Mutating a minibinder against a DUF2795 domain-containing protein

The target is a DUF2795 domain-containing protein from Geodermatophilaceae.

Target sequence: MTDPHQSATSPGMGQGDVEHRAAIAEALGKEVWPADRETLVAKAQESNAPGRVLADLRRLPEGQRFENVQEVARALGIGTEQHRF

Starting binder sequence: SRREEVERIIRLFIRVAIEWAPSARNEGLAILRSPKGIDFKRAIRIGKKYRSSAPGLMDDLISFAEANQ

Every structure and every effect on binding described here comes from a computer prediction, not a laboratory measurement.

The first round changes the binder's E to S at position 5, D to L at 59 and A to W at 67, which is predicted to make it less potent at binding. Originally, binder E5 sits near the like-charged target E19, D59 rests against target F85, and A67 has no steady partner. The variant cannot be placed reliably, so contacts do not explain the loss. The starting design remains the reference, meaning the best design so far, on which each round builds.

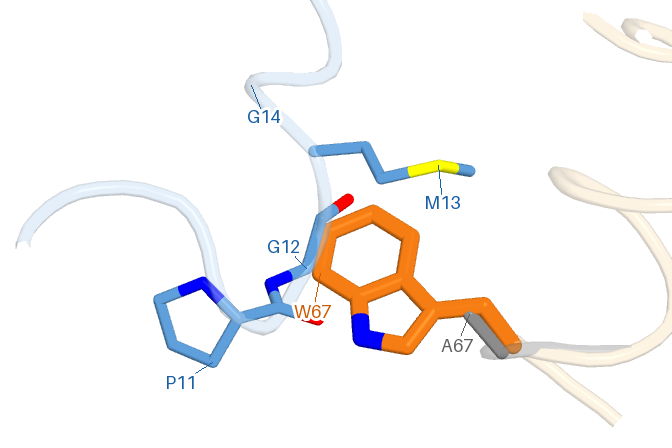
A to W at position 67, overlaid on the starting pose, with the old side chain gray, the new one orange, and target P11, G12, M13 and G14 blue. Throughout, dashed lines are the polar contacts of just the one model drawn; only those that persist from model to model count as bonds in the text.

In round two, F to I at position 13, S to E at 53 and G to F at 56 are expected to improve binding greatly. In helix 4, G56 only grazes target Q70 and H83, whereas F56 lies against target N68 and Q70. In helix 1, I13 keeps target V18 but gives up A22, while binder position 53 stays unengaged. A ring offers surface that glycine lacks, so F56 plausibly contributes, although no mutation is isolated. All three enter the reference.

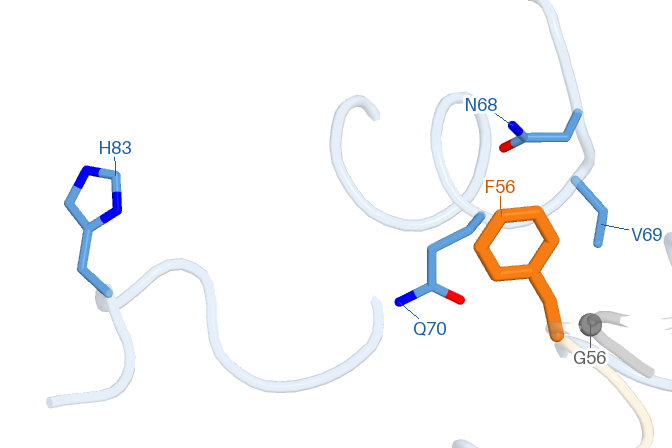
G to F at position 56, beside target N68, V69, Q70 and H83.

Round three tries R to H at position 8, F to S at 56 and F to S at 64, and the modelled hold is far looser than the reference's. Binder R8 normally forms a salt bridge with target E19, F56 covers target N68 and Q70, and F64 covers target Q15 and V18. No dependable arrangement emerges, perhaps because both rings and a positive charge disappear together.

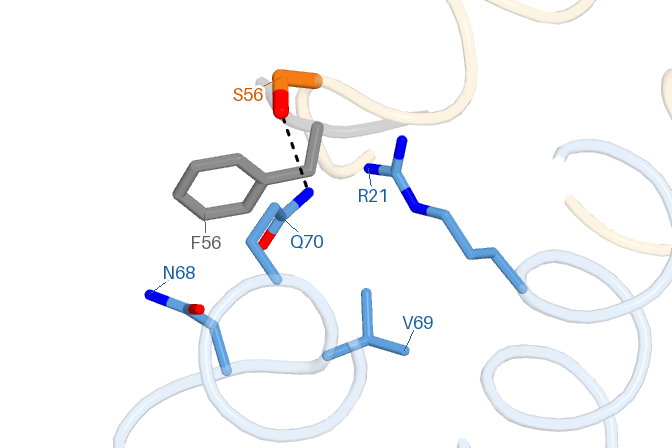
F to S at position 56, near target R21, N68, V69 and Q70.

In round four, F to N at position 56 and L to M at 57 render the binder much less potent in the prediction. The original pair meets target N68, Q70 and A25, but the variant's placement is uncertain. Small, polar asparagine is probably a poor substitute for the ring, though the more flexible methionine may also matter.

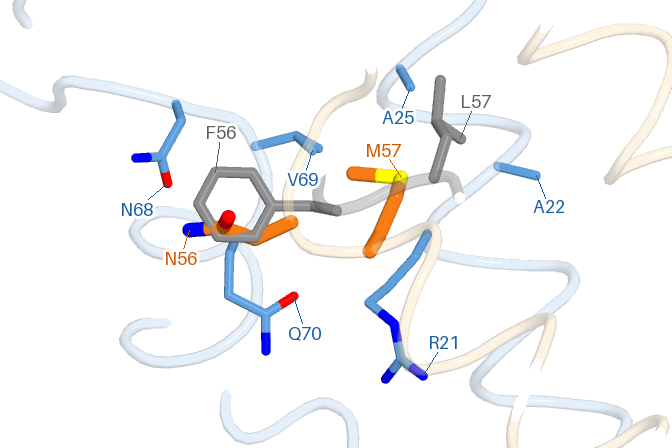
F to N at position 56 and L to M at 57, overlaid on the earlier pose near target A25, N68 and Q70.

Round five pairs R to H at position 8 with F to L at 56, and is expected to weaken binding sharply. The salt bridge to target E19 dwindles to a faint touch from histidine, which is shorter than arginine and mostly uncharged. Binder L56 still reaches target Q70 and trades N68 for R21. Keeping position 56 hydrophobic is therefore insufficient here, though either mutation could cause the loss.

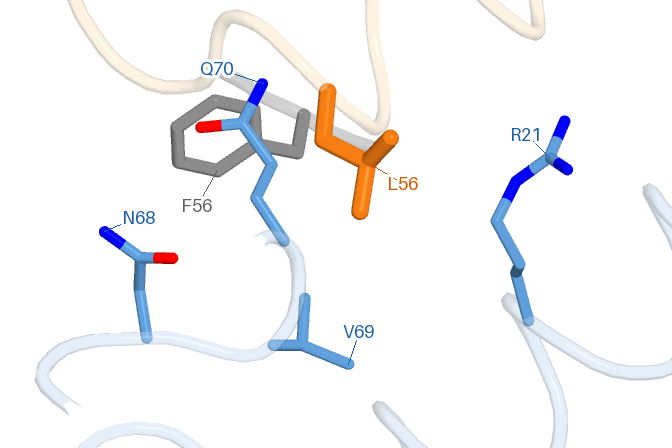
F to L at position 56, with target R21, N68, V69 and Q70.

Round six brings E to P at position 5, L to E at 57 and F to Q at 64, for a looser predicted hold than the reference's. Binder position 57 exchanges target A25 for R21, A22 and V69, forming a salt bridge with R21. Binder Q64 retains target Q15 and V18, and position 5 skims target E19 instead of Q15. Binder R15, W20 and L61 gain contacts, but I13 loses target V18 and V16 loses target A25. A new salt bridge does not guarantee a better design.

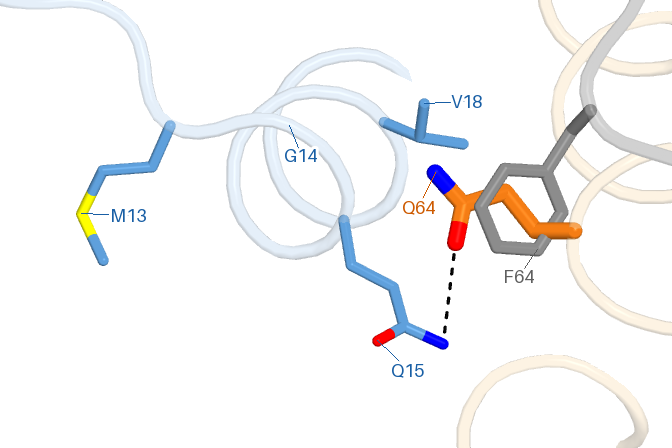
F to Q at position 64, beside target M13, G14, Q15 and V18.

In round seven, R to Y at position 8, L to E at 57 and F to I at 64 lower the binder's computed potency. Binder Y8 leans on target E19 without a salt bridge, E57 again pairs with target R21, and I64 keeps target Q15 and V18. The binder shifts, and despite gains elsewhere, its I13 and V16 lose the same contacts as before. This repetition suggests that a charge replacing the leucine beside target A25 disturbs the neighbouring fit.

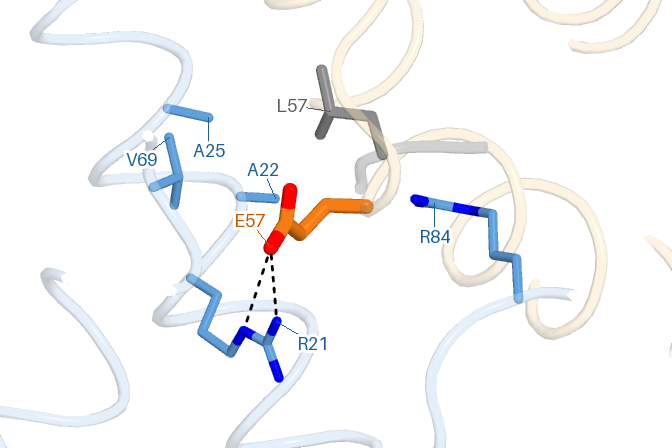
L to E at position 57, among target R21, A22, A25, V69 and R84.

Round eight, R to Y at position 8 with L to M at 12, is expected to weaken binding severely. In the reference, R8 pairs with target E19 and L12 sits against target A22; the variant has no trustworthy placement. Every replacement of R8 so far accompanies a loss, which suggests that its charge matters, although it never changes alone.

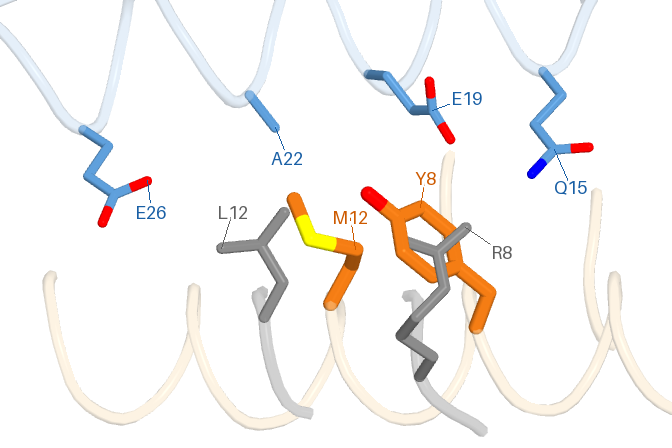
R to Y at position 8 and L to M at 12, near target Q15, E19, A22 and E26.

Round nine combines I to T at position 9, V to Y at 16 and S to V at 63, and against the reference its modelled grip is much looser. Binder I9 had contacted target Q15 and E19, V16 had nestled against target A25 and E26, and S63 had no regular partner. The new contacts are unresolved. Threonine offers less hydrophobic surface, and tyrosine may overfill the space valine occupies.

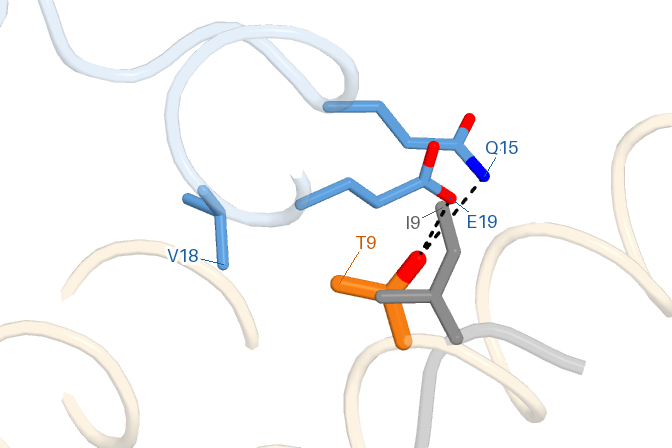
I to T at position 9, beside target Q15, V18 and E19.

In round ten, V to H at position 16, E to D at 19 and D to E at 60 are predicted to leave the binder far less potent. Beforehand, binder V16 meets target A25 and E26, the binder's own E19 brushes target K30, and D60 touches target V18 while forming a salt bridge with target R21. The variant finds no clear position. Both acidic swaps preserve charge, so altered reach, or histidine's bulk, may be responsible.

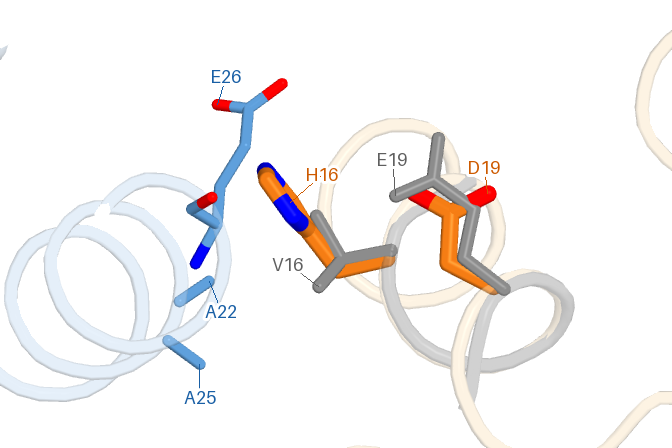
V to H at position 16 and E to D at 19, overlaid on the earlier pose near target A22, A25 and E26.

Round eleven's mutations, I to N at position 9, W to E at 20 and F to Y at 64, are expected to weaken binding greatly. Binder W20 spans target A25, G29, K30 and W33, whereas E20 reaches only K30. Binder positions 9 and 64 both lose target Q15, and the binder shifts. Glutamate beside lysine looks attractive, but it probably cannot replace tryptophan's broad, flat surface.

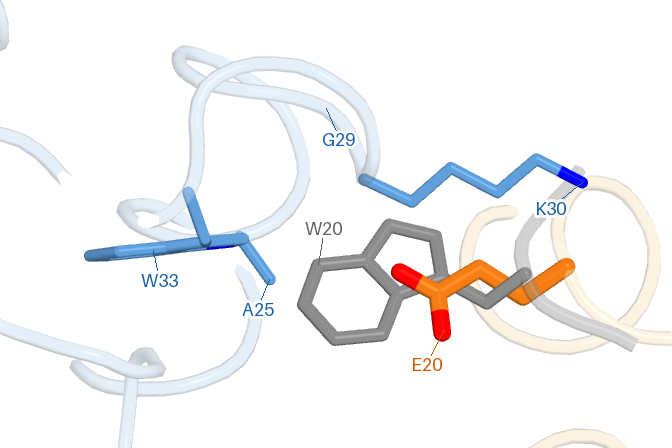
W to E at position 20, with target A25, G29, K30 and W33.

With I to H at position 13 and F to D at 56, round twelve's predicted hold is far looser than the reference's. Hydrophobic side chains that met target V18, N68 and Q70 become polar or charged, and the complex is no longer well defined. Polar groups are costly to withdraw from water without suitable partners, which could apply at either site.

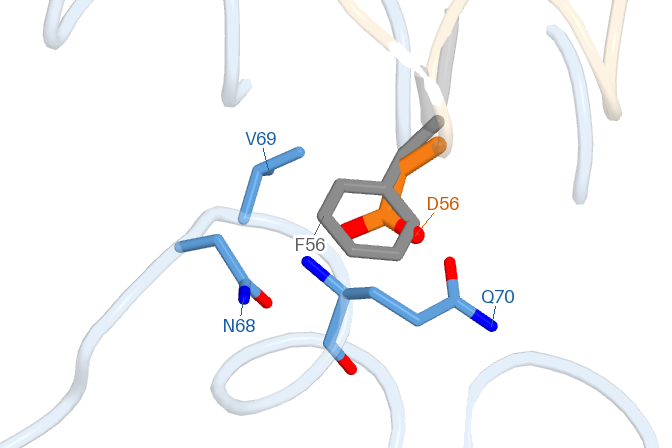
F to D at position 56, overlaid on the earlier pose beside target N68, V69 and Q70.

In round thirteen, W to F at position 20 and F to Y at 56 render the modelled binder much less potent. Both positions stay aromatic, yet no reliable arrangement results. Phenylalanine may cover too little of the patch formed by target A25, G29, K30 and W33, or tyrosine's hydroxyl may fit badly near target N68 and Q70.

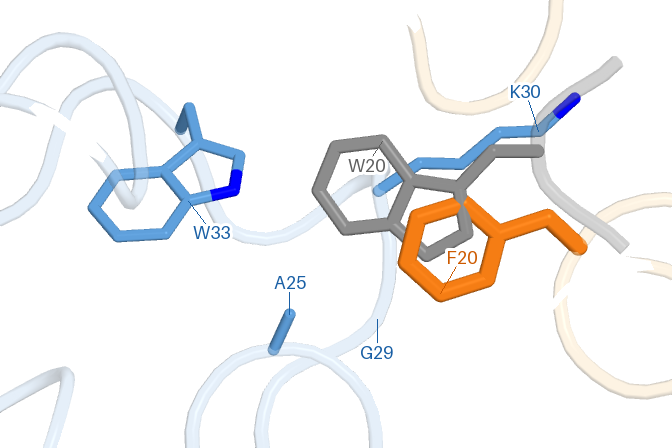
W to F at position 20, near target A25, G29, K30 and W33.

Round fourteen makes V to I at position 16, P to L at 22 and D to V at 60, and binding is expected to fall steeply. Binder V16 had fitted against target A25 and E26, and P22 had skimmed target K30. The new geometry is uncertain, but valine cannot reproduce D60's salt bridge to target R21. Extra bulk at 16, or losing proline's backbone constraint, could add to the cost.

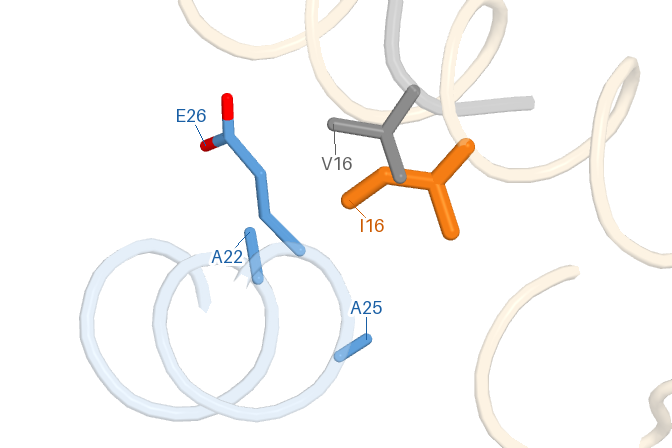
V to I at position 16, beside target A22, A25 and E26.

Round fifteen tries I to V at position 13 and A to Q at 67, and the computed hold is far firmer than that of the reference from round two. Binder V13 only lightly touches target V18 and A22, where isoleucine pressed on V18, and previously unengaged position 67 now grazes target M13. Elsewhere, binder I9 gains target V18, F56 gains target A25, and W20 hydrogen-bonds to that alanine's backbone. A smaller residue at 13 may let its neighbours settle closer, though Q67 could contribute. Both mutations are carried forward.

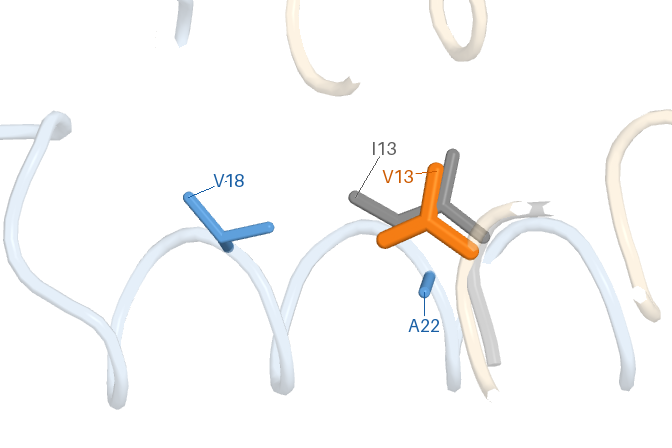
I to V at position 13, with target V18 and A22.

In round sixteen, V to I at position 6, L to I at 29 and S to K at 63 leave predicted potency about the same. Binder position 6 still brushes target Q15, 29 has no steady contact, and 63 still rests on target M13. Binder D60 trades target V18 for M13, whose backbone gains a hydrogen bond from binder Q67. These sites appear to tolerate the mutations, but none is kept.

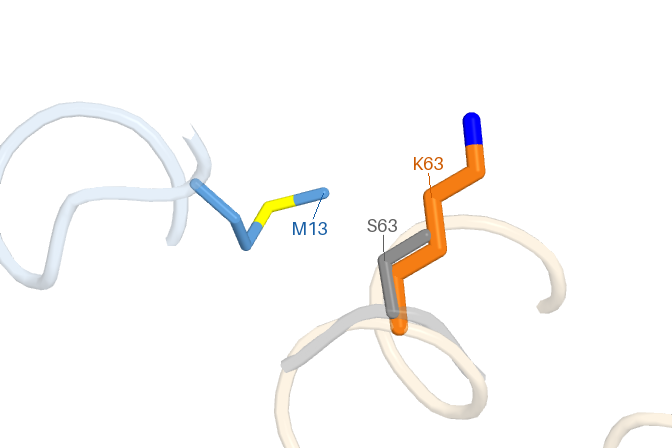
S to K at position 63, beside target M13.

Round seventeen, E to Q at position 5 with I to Y at 9, is expected to weaken binding greatly. In the reference, E5 lies against target Q15, and I9 against target V18 and E19. The variant cannot be positioned with confidence. Tyrosine may be too large for isoleucine's place, although the mutation at 5 cannot be ruled out.

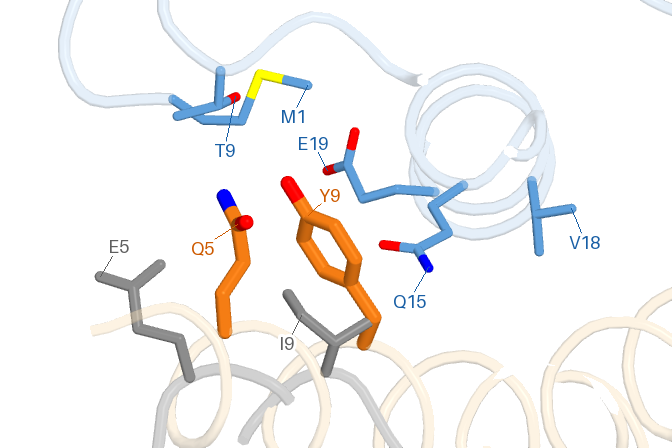
I to Y at position 9 and E to Q at 5, near target Q15, V18 and E19.

Round eighteen introduces R to Q at position 2 and L to K at 12, and judged against the reference the predicted hold is firmer. Binder L12 had touched target E19 and A22; K12 keeps A22 and forms a salt bridge with target E26. Lysine plausibly suits this spot because its hydrocarbon stem can cover alanine while its charged tip reaches glutamate. Binder position 2 newly grazes target Q15 and may share the credit, while I9 loses target E19. Both mutations are kept.

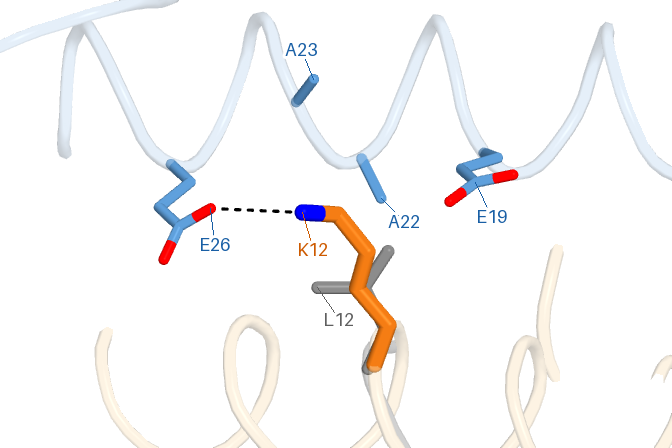
L to K at position 12, among target E19, A22, A23 and E26.

This is the best design overall, predicted to bind far better than the start and with a confidently modelled interface. It carries Q2, K12, V13, E53, F56 and Q67.

Final binder sequence: SQREEVERIIRKVIRVAIEWAPSARNEGLAILRSPKGIDFKRAIRIGKKYRSEAPFLMDDLISFAEQNQ

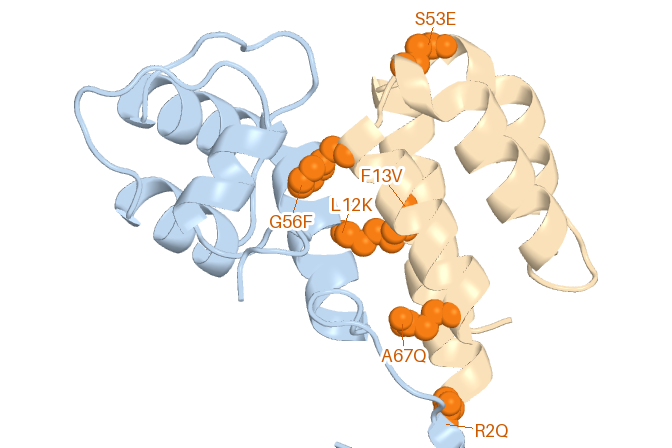
The final complex, with the target pale blue, the binder pale orange, and side chains that differ from the start as orange spheres.

The predictions favor a binder whose helices 1 and 4 present a closely fitted hydrophobic face. Tryptophan at 20 covers target A25, G29, K30 and V69 and hydrogen-bonds to the A25 backbone. Phenylalanine at 56 meets target R21, A25, V69, Q70 and A73, and phenylalanine at 64 meets target M13, Q15 and V18. Between the rings, the favored binder residues are aliphatic: I9, L57, and small valines at 13 and 16.

Around that face, the predictions favor complementary charges: binder R8 with target E19, binder K12 with target E26, and binder D60 with target R21. Binder Q67 adds hydrogen bonds to the backbone of target S10 and M13.

Because the mutations always come in groups, the warnings are inferences. The predictions argue against replacing the rings at 20, 56 and 64, even with other aromatics, and against enlarging 16, putting polar or bulky residues at 9 or 13, placing an acid at 57, or altering the charge or reach of R8 and D60.